# Shaping a minibinder against a tRNA methyltransferase

The target is a bacterial tRNA(Phe) 7-((3-amino-3-carboxypropyl)-4-demethylwyosine(37)-N(4))-methyltransferase, or possibly one domain of it. The site of interest spans helices, strands and loops, and mixes aromatic side chains with polar and charged ones.

Target sequence: METFTKIKEFAENPDYYEGRQKSISNLKIGSIDKPIIDLIKRFLKLPYCFTIQSCYGHFVYKGQKNPNNTEPLPISKNIKTVEYRIAYLALCLQNSKSGKILFKRLSMLPQIDCKYIQFGCADWFWERQINSYTLQVEPERYSTKDRVFIDYKEALYIENIRNKFFKKMEDIIHNFSDHL

Starting sequence of the 64-residue minibinder: VTVEELADIVLDHGDGESAVRAQLEALKAGGYDVTDEEIDRTAEDGRHANPRFQMRIALGFMNR

Predicted starting complex, target first:
């Protein structure tokens, strides 16, 4: 069963460069949420990490115009319940000096709001890609649930947290990308 | 189709929608009772939203 676990310590990963090469070769840009495409590309330029999966986070409500559910939540008196599809980034970090520095910087993200942002691991990813870590925006009370249904006020709050989450990642990556 | 094969598919896709769609296509190809309409609906419904639960979606179809 898939389980979100506490942060695991870096392990030896002799297949790191093979995994990174495969990830870069197989990246399908069209499948990545548009608001985070540039962020994902920046992560992949760093030699000591590569991304595995990502999601911008989607707010689904009755009466919503779809086909693009990455739109901001509208101001509305009529939206009561929102299904929140969580924002996350799963990535592999290299067991190296630079990879550990990036790990420490990313570990600061939960400080934005520790009830909504988690940094941890998923057993399915770790078993297939050693040193894979997941950052996510999910209400803590939903940690054992498949789907997140929240009221409109909390959805607006989470949207703000999600925006801060990705903005902080961009800031972190820009500090590393300056010497590429 | 095995549980390990479904898990391996998750790593080949950069987002949950693509991963779940690929898992369900693999189940359909392996003879499970999965229709194209169910695949499209499941992928579009966003049940793929959390990577730790993508396996639960595919296993639900596998075990029905």
């Amino acid at each position: 069963m898939e389980t979100f676990t506490k942060i695991k310590e870096f392990a030896e990963n002799p297949d790191y460069y093979e995994g990174r090469q495969k990830s870069i070769s197989n990246l399908k840009i069209g499948s990545i949420d548009k608001p985070i495409i540039d962020l994902i590309k920046r992560f992949l330029k760093l030699p000591y990490c590569f991304t595995i999966q990502s999601c911008y986070g989607h707010f689904v409500y009755k009466g919503q115009k779809n086909p693009n559910n990455t739109e901001p939540l509208p101001i509305s008196k009529n939206i009561k319940t929102v299904e929140y599809r969580i924002a996350y980034l799963a990535l592999c970090l290299q067991n190296s000096k630079s990879g550990k520095i990036l790990f420490k910087r990313l570990s600061m993200l939960p400080q934005i709001d520790c009830k909504y942002i988690q940094f941890g691991c998923a057993d399915w990813f770790w078993e297939r890609q050693i040193n894979s870590y997941t950052l996510q925006v999910e209400p803590e009370r939903y940690s054992t649930k498949d789907r997140v249904f929240i009221d409109y006020k909390e959805a607006l709050y989470i949207e703000n947290i999600r925006n801060k989450f990705f903005k902080k990642m961009e800031d972190i990556i820009h500090n590393f990308s300056d010497h590429l | 189709v095995t549980v390990e094969e479904l898990a391996d598919i998750v790593l080949d896709h950069g987002d949950g929608e693509s991963a779940v769609r690929a898992q369900l296509e693999a189940l359909k190809a392996g003879g499970y009772d999965v229709t194209d309409e169910e695949i499209d609906r499941t992928a579009e419904d966003g049940r793929h939203a959390n990577p730790r639960f993508q396996m639960r979606i595919a296993l639900g179809f596998m075990n029905r």

All structures and outcomes described here are computed predictions, and none comes from an experiment. Each candidate is made from the best design so far, called the incumbent, and compared with it. Substitutions always refer to the binder.

## Helices 1 and 4 and their neighbours

Candidate 1, A7->L/R52->Q, is predicted to weaken binding. In the starting binder, A7 of helix 1 rests against target W124 and R128, while R52 of helix 4 forms a salt bridge with target E138 and a hydrogen bond to the backbone of target S143. Leucine adds bulk and glutamine removes a charge. Either could be costly, but the variant has no reliable pose to inspect.

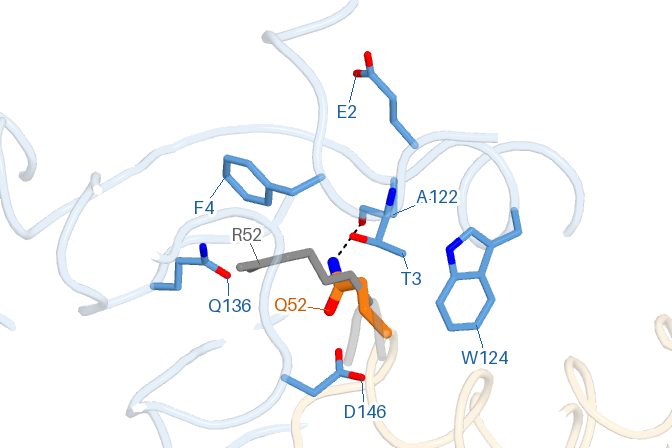
R52->Q near target W124, Q136 and D146, with the old side chain gray, the new one orange and target residues blue. Throughout, dashed lines are the polar contacts of just the one model drawn; the text follows the consensus of the predictions, so the two can differ.

Candidate 2, D15->S/R52->M, also scores below the incumbent. Binder D15, in the loop after helix 1, touches target S31 and hydrogen-bonds to it. Serine shortens that side chain, and methionine at 52 keeps much of arginine's length without its charge. The model cannot place this variant with confidence, and the two effects remain entangled.

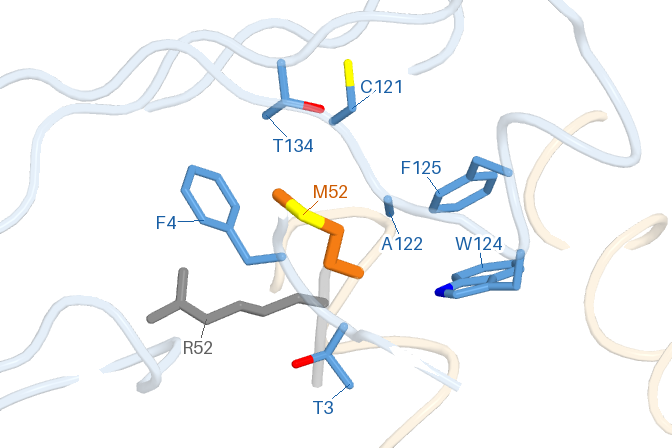
R52->M shown with target T3, F4, W124 and F125.

Candidate 3, E4->D/G46->T, leaves predicted binding about unchanged. The shorter acid at binder position 4 keeps a backbone hydrogen bond to target R128 and adds packing and a salt bridge there. In helix 3, position 46 only grazes target R85, before and after. Extra contacts need not improve a design, and the start remains the incumbent.

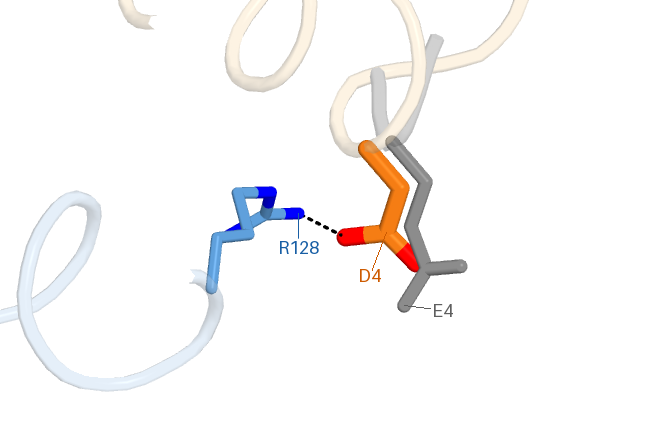
E4->D beside target R128.

Candidate 4, V10->E/M55->W, is a poorer predicted binder. Binder V10 lies against target F125 and makes a backbone hydrogen bond to target Q53, while binder M55 leans on target W124. A charge may be unwelcome beside these aromatic rings, or tryptophan may be too large. No dependable pose is available to check either idea.

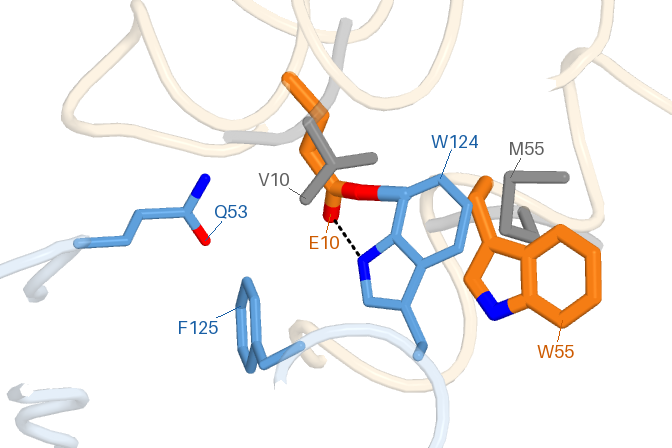
V10->E/M55->W with target Q53, W124 and F125.

Candidate 5, G16->Y/H48->W, scores about level with the incumbent and is not kept. At the start of binder helix 2, G16 brushes target Y88, and tyrosine adds only glancing contacts with target Q53, N68 and R85. Neither residue at loop position 48 engages the target steadily. Elsewhere, binder D12 gains a hydrogen bond to target N26 and binder R52 meets target S143, but binder A7 and R56 lose packing on target W124 and D146, respectively.

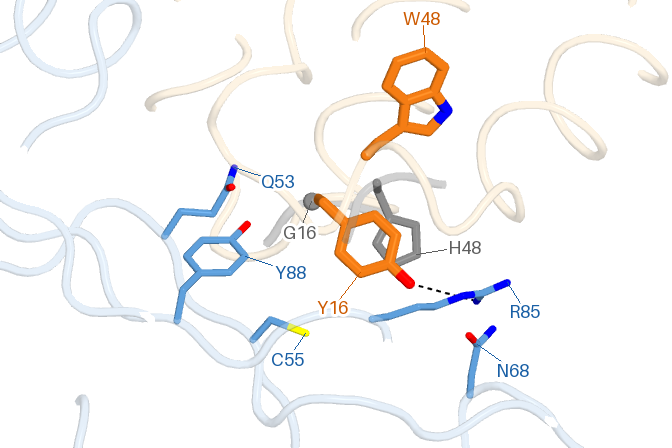
G16->Y/H48->W with target Q53, C55, N68, R85 and Y88.

Candidate 6, R52->S alone, is predicted to destabilize the complex. Serine has neither the reach nor the charge to reproduce arginine's salt bridge with target E138, and the variant's placement is uncertain. In this background, the binder appears to depend on the arginine's contacts.

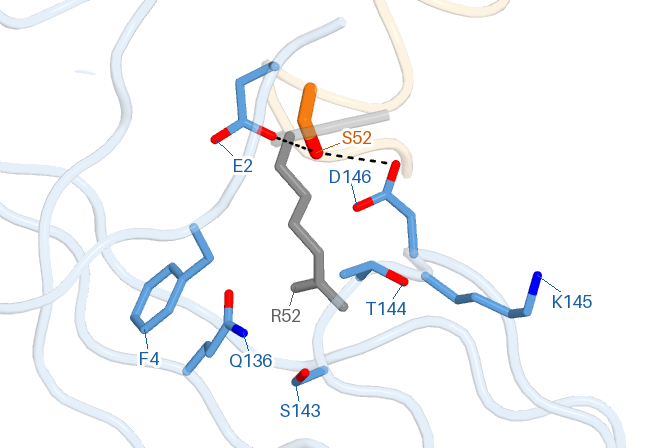
R52->S near target S143, T144, K145 and D146.

## The binder's loops and the target's strands

Candidate 7, H13->L/G16->S, is less likely to bind, by the model. In the incumbent, loop residue H13 makes a backbone hydrogen bond to target Q53, and binder G16 sits at the edge of target Y88. Either substitution might alter the loop's shape, although the model offers no trustworthy geometry to confirm it.

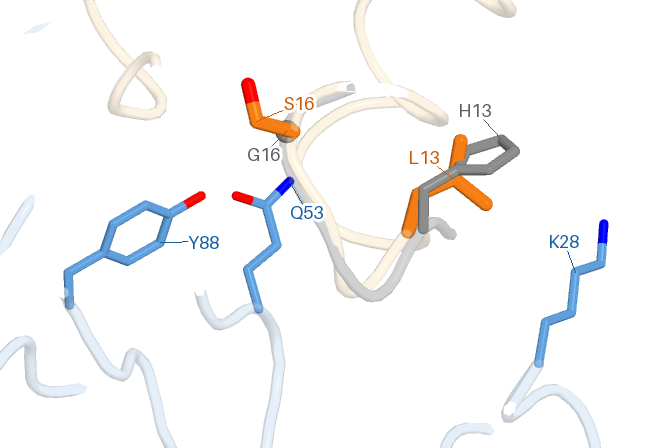
H13->L/G16->S laid onto the earlier design's pose, with target K28, Q53 and Y88.

Candidate 8, G46->S/A49->L, scores below the incumbent. Binder G46 and the nearby loop residue A49 both skim target R85, and A49 also skims target Y88. With the larger residues, no clear binding mode emerges. Since threonine at 46 is tolerated in candidate 3, crowding by leucine is a reasonable suspicion, though it is not tested alone.

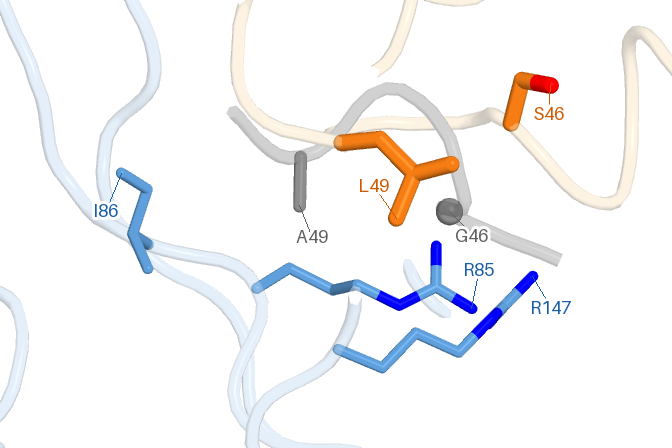
G46->S/A49->L with target R85, I86 and R147.

Candidate 9, G14->S, is predicted to strengthen binding. This binder loop position keeps its backbone-to-backbone hydrogen bond with target S54, and the one gain lies elsewhere, in binder E4 packing against target R128. The local contacts do not explain the result, though serine may help by limiting the loop's flexibility. S14 is carried forward in the new incumbent.

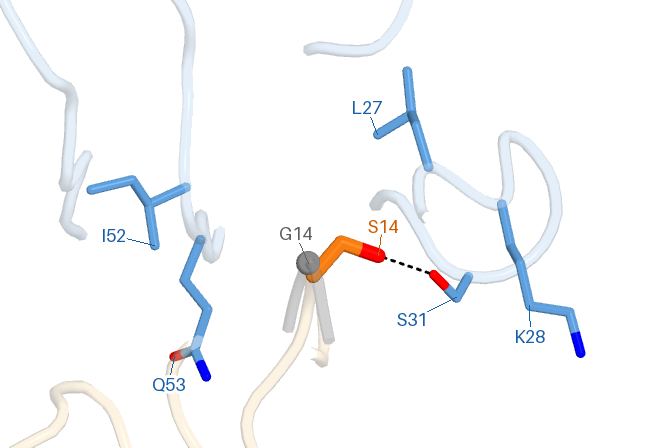
G14->S among target L27, K28, S31, I52 and Q53.

## The target's D146 loop, Q53 strand and R128 helix

Candidate 10, F53->I, makes little difference to predicted binding and is set aside. In binder helix 4, phenylalanine contacts target K145 and D146, whereas isoleucine reaches only D146. Binder V3 also loses its packing on target W124, and binder E4 its backbone hydrogen bond to target R128. An aromatic ring seems dispensable at 53.

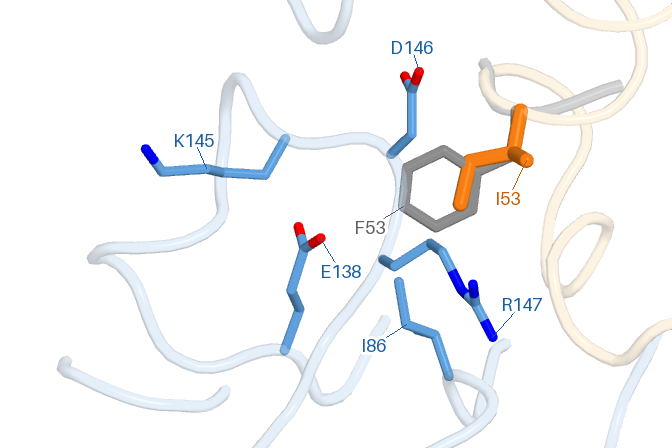
F53->I with target I86, K145, D146 and R147.

Candidate 11, R52->S/R56->M, is a far poorer predicted binder. In this incumbent, R52 touches target T3, pairs with target E138 and hydrogen-bonds to the backbone of target K145. Binder R56 packs against target D146 and forms a salt bridge with it. The variant has no convincing pose, plausibly because helix 4 gives up both charges facing these acids without compensation.

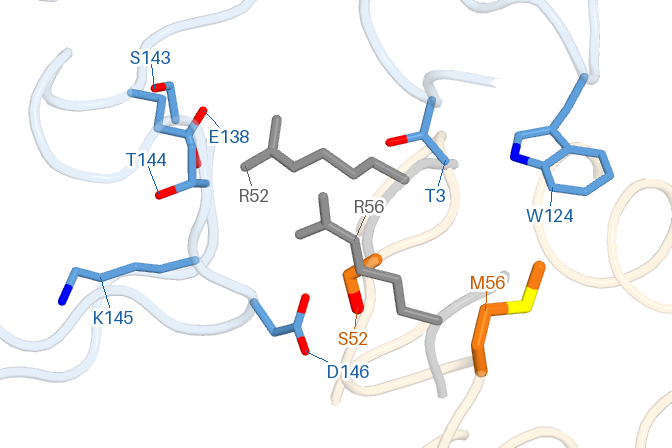
R52->S/R56->M laid onto the earlier design's pose, with target T3, E138, K145 and D146.

Candidate 12, H13->L, is predicted to weaken binding greatly. Leucine could in principle keep histidine's backbone hydrogen bond to target Q53, so that contact does not explain why the model can no longer settle on a pose. Histidine may support the loop's conformation. This substitution could also account for the loss in candidate 7.

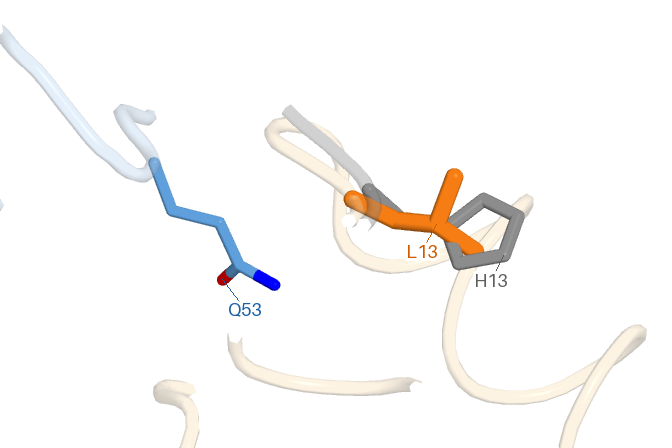
H13->L laid onto the earlier design's pose, beside target Q53.

Candidate 13, E4->D/A7->I, scores far below the incumbent. Binder E4 and A7 both lie against target R128, with E4 adding a backbone hydrogen bond, and the variant's contacts cannot be read reliably. Aspartate at 4 is tolerated in candidate 3, so suspicion falls on isoleucine, which is bulkier than alanine and less favorable in a helix.

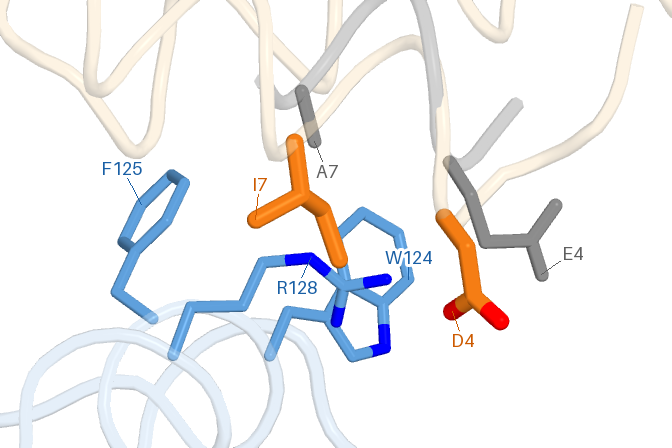
E4->D/A7->I with target W124, F125 and R128.

Candidate 14, A7->R/R56->V, is predicted to destabilize the complex severely. It puts a long, positive side chain where alanine meets target R128, and it removes the binder's salt bridge to target D146. Crowding, repulsion and lost charge pairing are all possible causes, but the bound arrangement is unresolved.

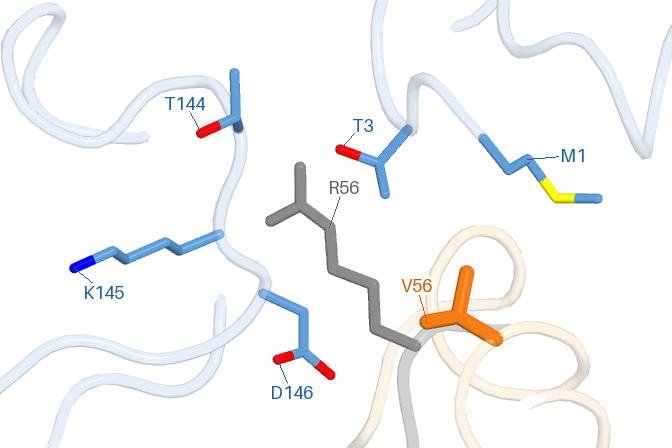
R56->V near target M1, T3, K145 and D146.

## Helix 4 and the target's aromatic surface

Candidate 15, R52->T, is less likely to bind, by the model. Short, neutral threonine cannot replace arginine's salt bridge to target E138 and probably cannot reach the backbone of target K145. As with serine at this position, the model is unsure where the binder sits.

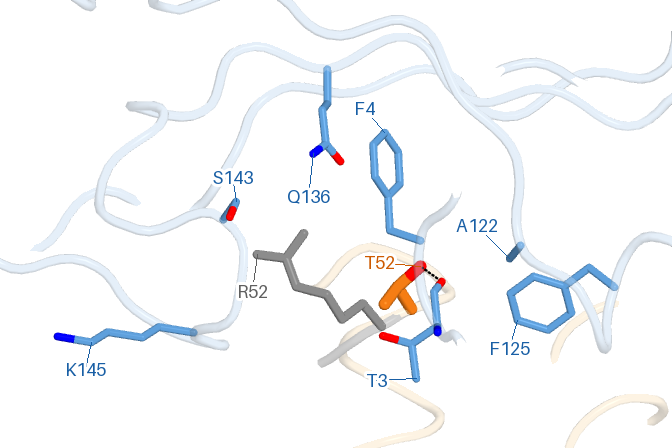
R52->T with target T3, F4, S143 and K145.

Candidate 16, G16->A/R52->T, is a far better predicted binder. Binder T52 gives up arginine's polar contacts and nestles against target T3 and W124. Binder A16 merely grazes target Q53, where glycine grazes both Q53 and Y88. Elsewhere, binder A7, D12 and S14 gain contacts with target F125, N26 and L27, respectively. Binder V3 leaves target W124, and binder E4 and S14 lose their backbone hydrogen bonds to target R128 and S54.

Only A16 separates this candidate from the previous one, so alanine makes the difference when T52 is present. It may steady the start of helix 2 and let the interface settle differently. Both substitutions enter the incumbent.

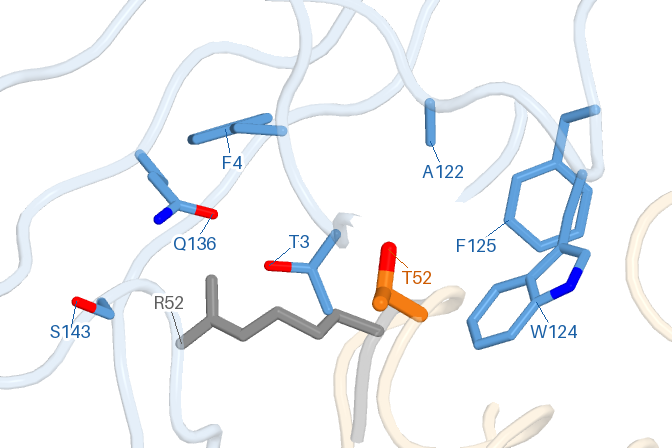
R52->T with target T3, F4, W124 and F125.

Candidate 17, E4->P/N50->H, scores above the incumbent. In the loop before binder helix 4, histidine keeps asparagine's packing on target I86 and Y88, extends it to target T134 and hydrogen-bonds to target Q136. Proline, often tolerated in a helix's first turn, maintains contact with target R128, while binder R56 loses its packing on target W124. The polar ring at 50 offers an appealing explanation, but neither substitution is isolated. Both are carried forward.

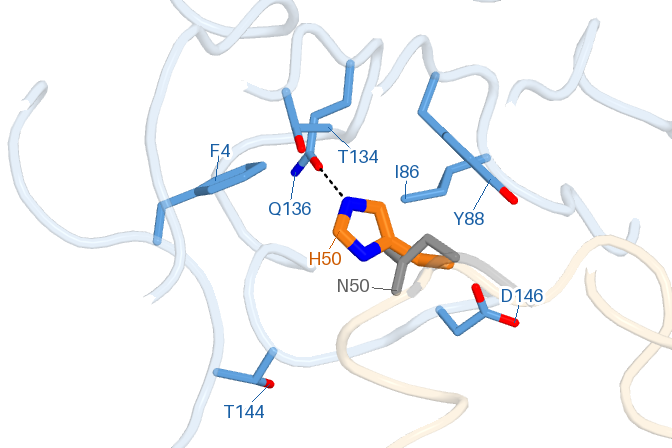
N50->H among target I86, Y88, T134 and Q136.

Candidate 18, H50->N/M55->L, is predicted to weaken binding. Asparagine surrenders the contacts with target T134 and Q136, and leucine keeps target W124 but trades target F125 for M1. Helix 1 contacts also change: binder P4 and A7 gain contacts with target R128, A7 leaves target F125, and binder L11 leaves target I52 and Q129. Binder R47 gains a hydrogen bond to target N68. The lost packing may outweigh the gains, and the incumbent stays.

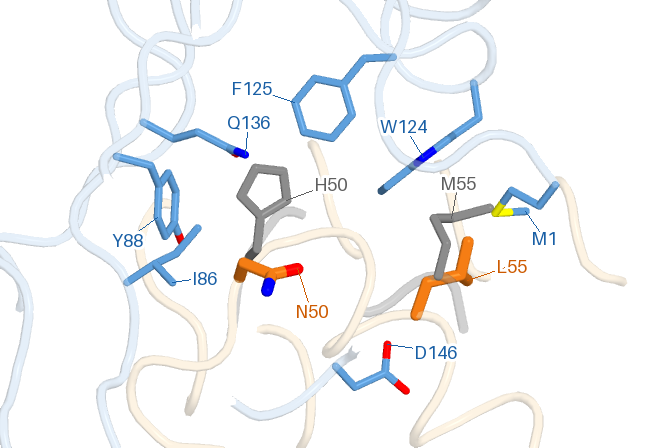
H50->N/M55->L with target M1, Y88, W124, F125 and Q136.

## The whole interface

The best design overall is candidate 17, which carries E4->P/G14->S/G16->A/N50->H/R52->T. It is a far better predicted binder than the start, and its interface is modelled with confidence.

Final sequence: VTVPELADIVLDHSDAESAVRAQLEALKAGGYDVTDEEIDRTAEDGRHAHPTFQMRIALGFMNR

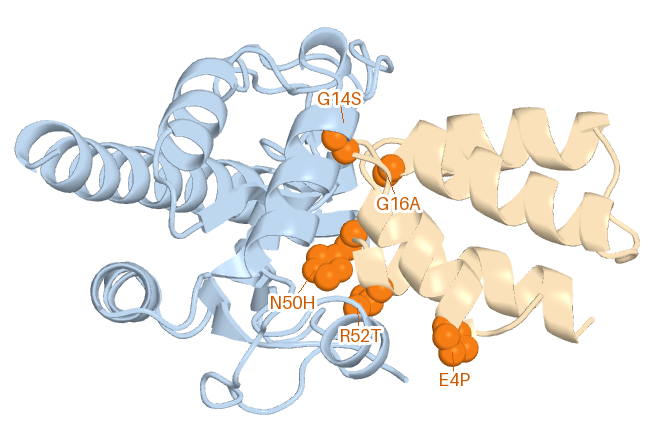
The whole final complex, with the target pale blue, the binder pale orange and the side chains that differ from the start as orange spheres.

The predictions favor a binder that covers target Y88, W124 and F125 with nonpolar side chains, here A7, V10, L11, P51, M55 and L59. Around them, they favor complementary charges: binder D8, D12 and D15 pair with target R128, K22 and K28, and binder R56 pairs with target E2. Target Q53 takes hydrogen bonds from binder V10, H13 and Q54.

In and beside the binder's loops, the model prefers histidine at 13, serine at 14 and alanine at 16 alongside T52. Histidine at 50, introduced with P4, supplies both packing and a hydrogen bond. Position 52 depends on context: arginine is preferred while 16 is glycine, yet compact threonine serves well with A16.

The predictions argue against leucine at 13 and against removing R52 on its own. More tentatively, because the evidence comes from paired substitutions, they discourage larger residues at 7 or 49, an acid at 10, and replacing M55 or R56.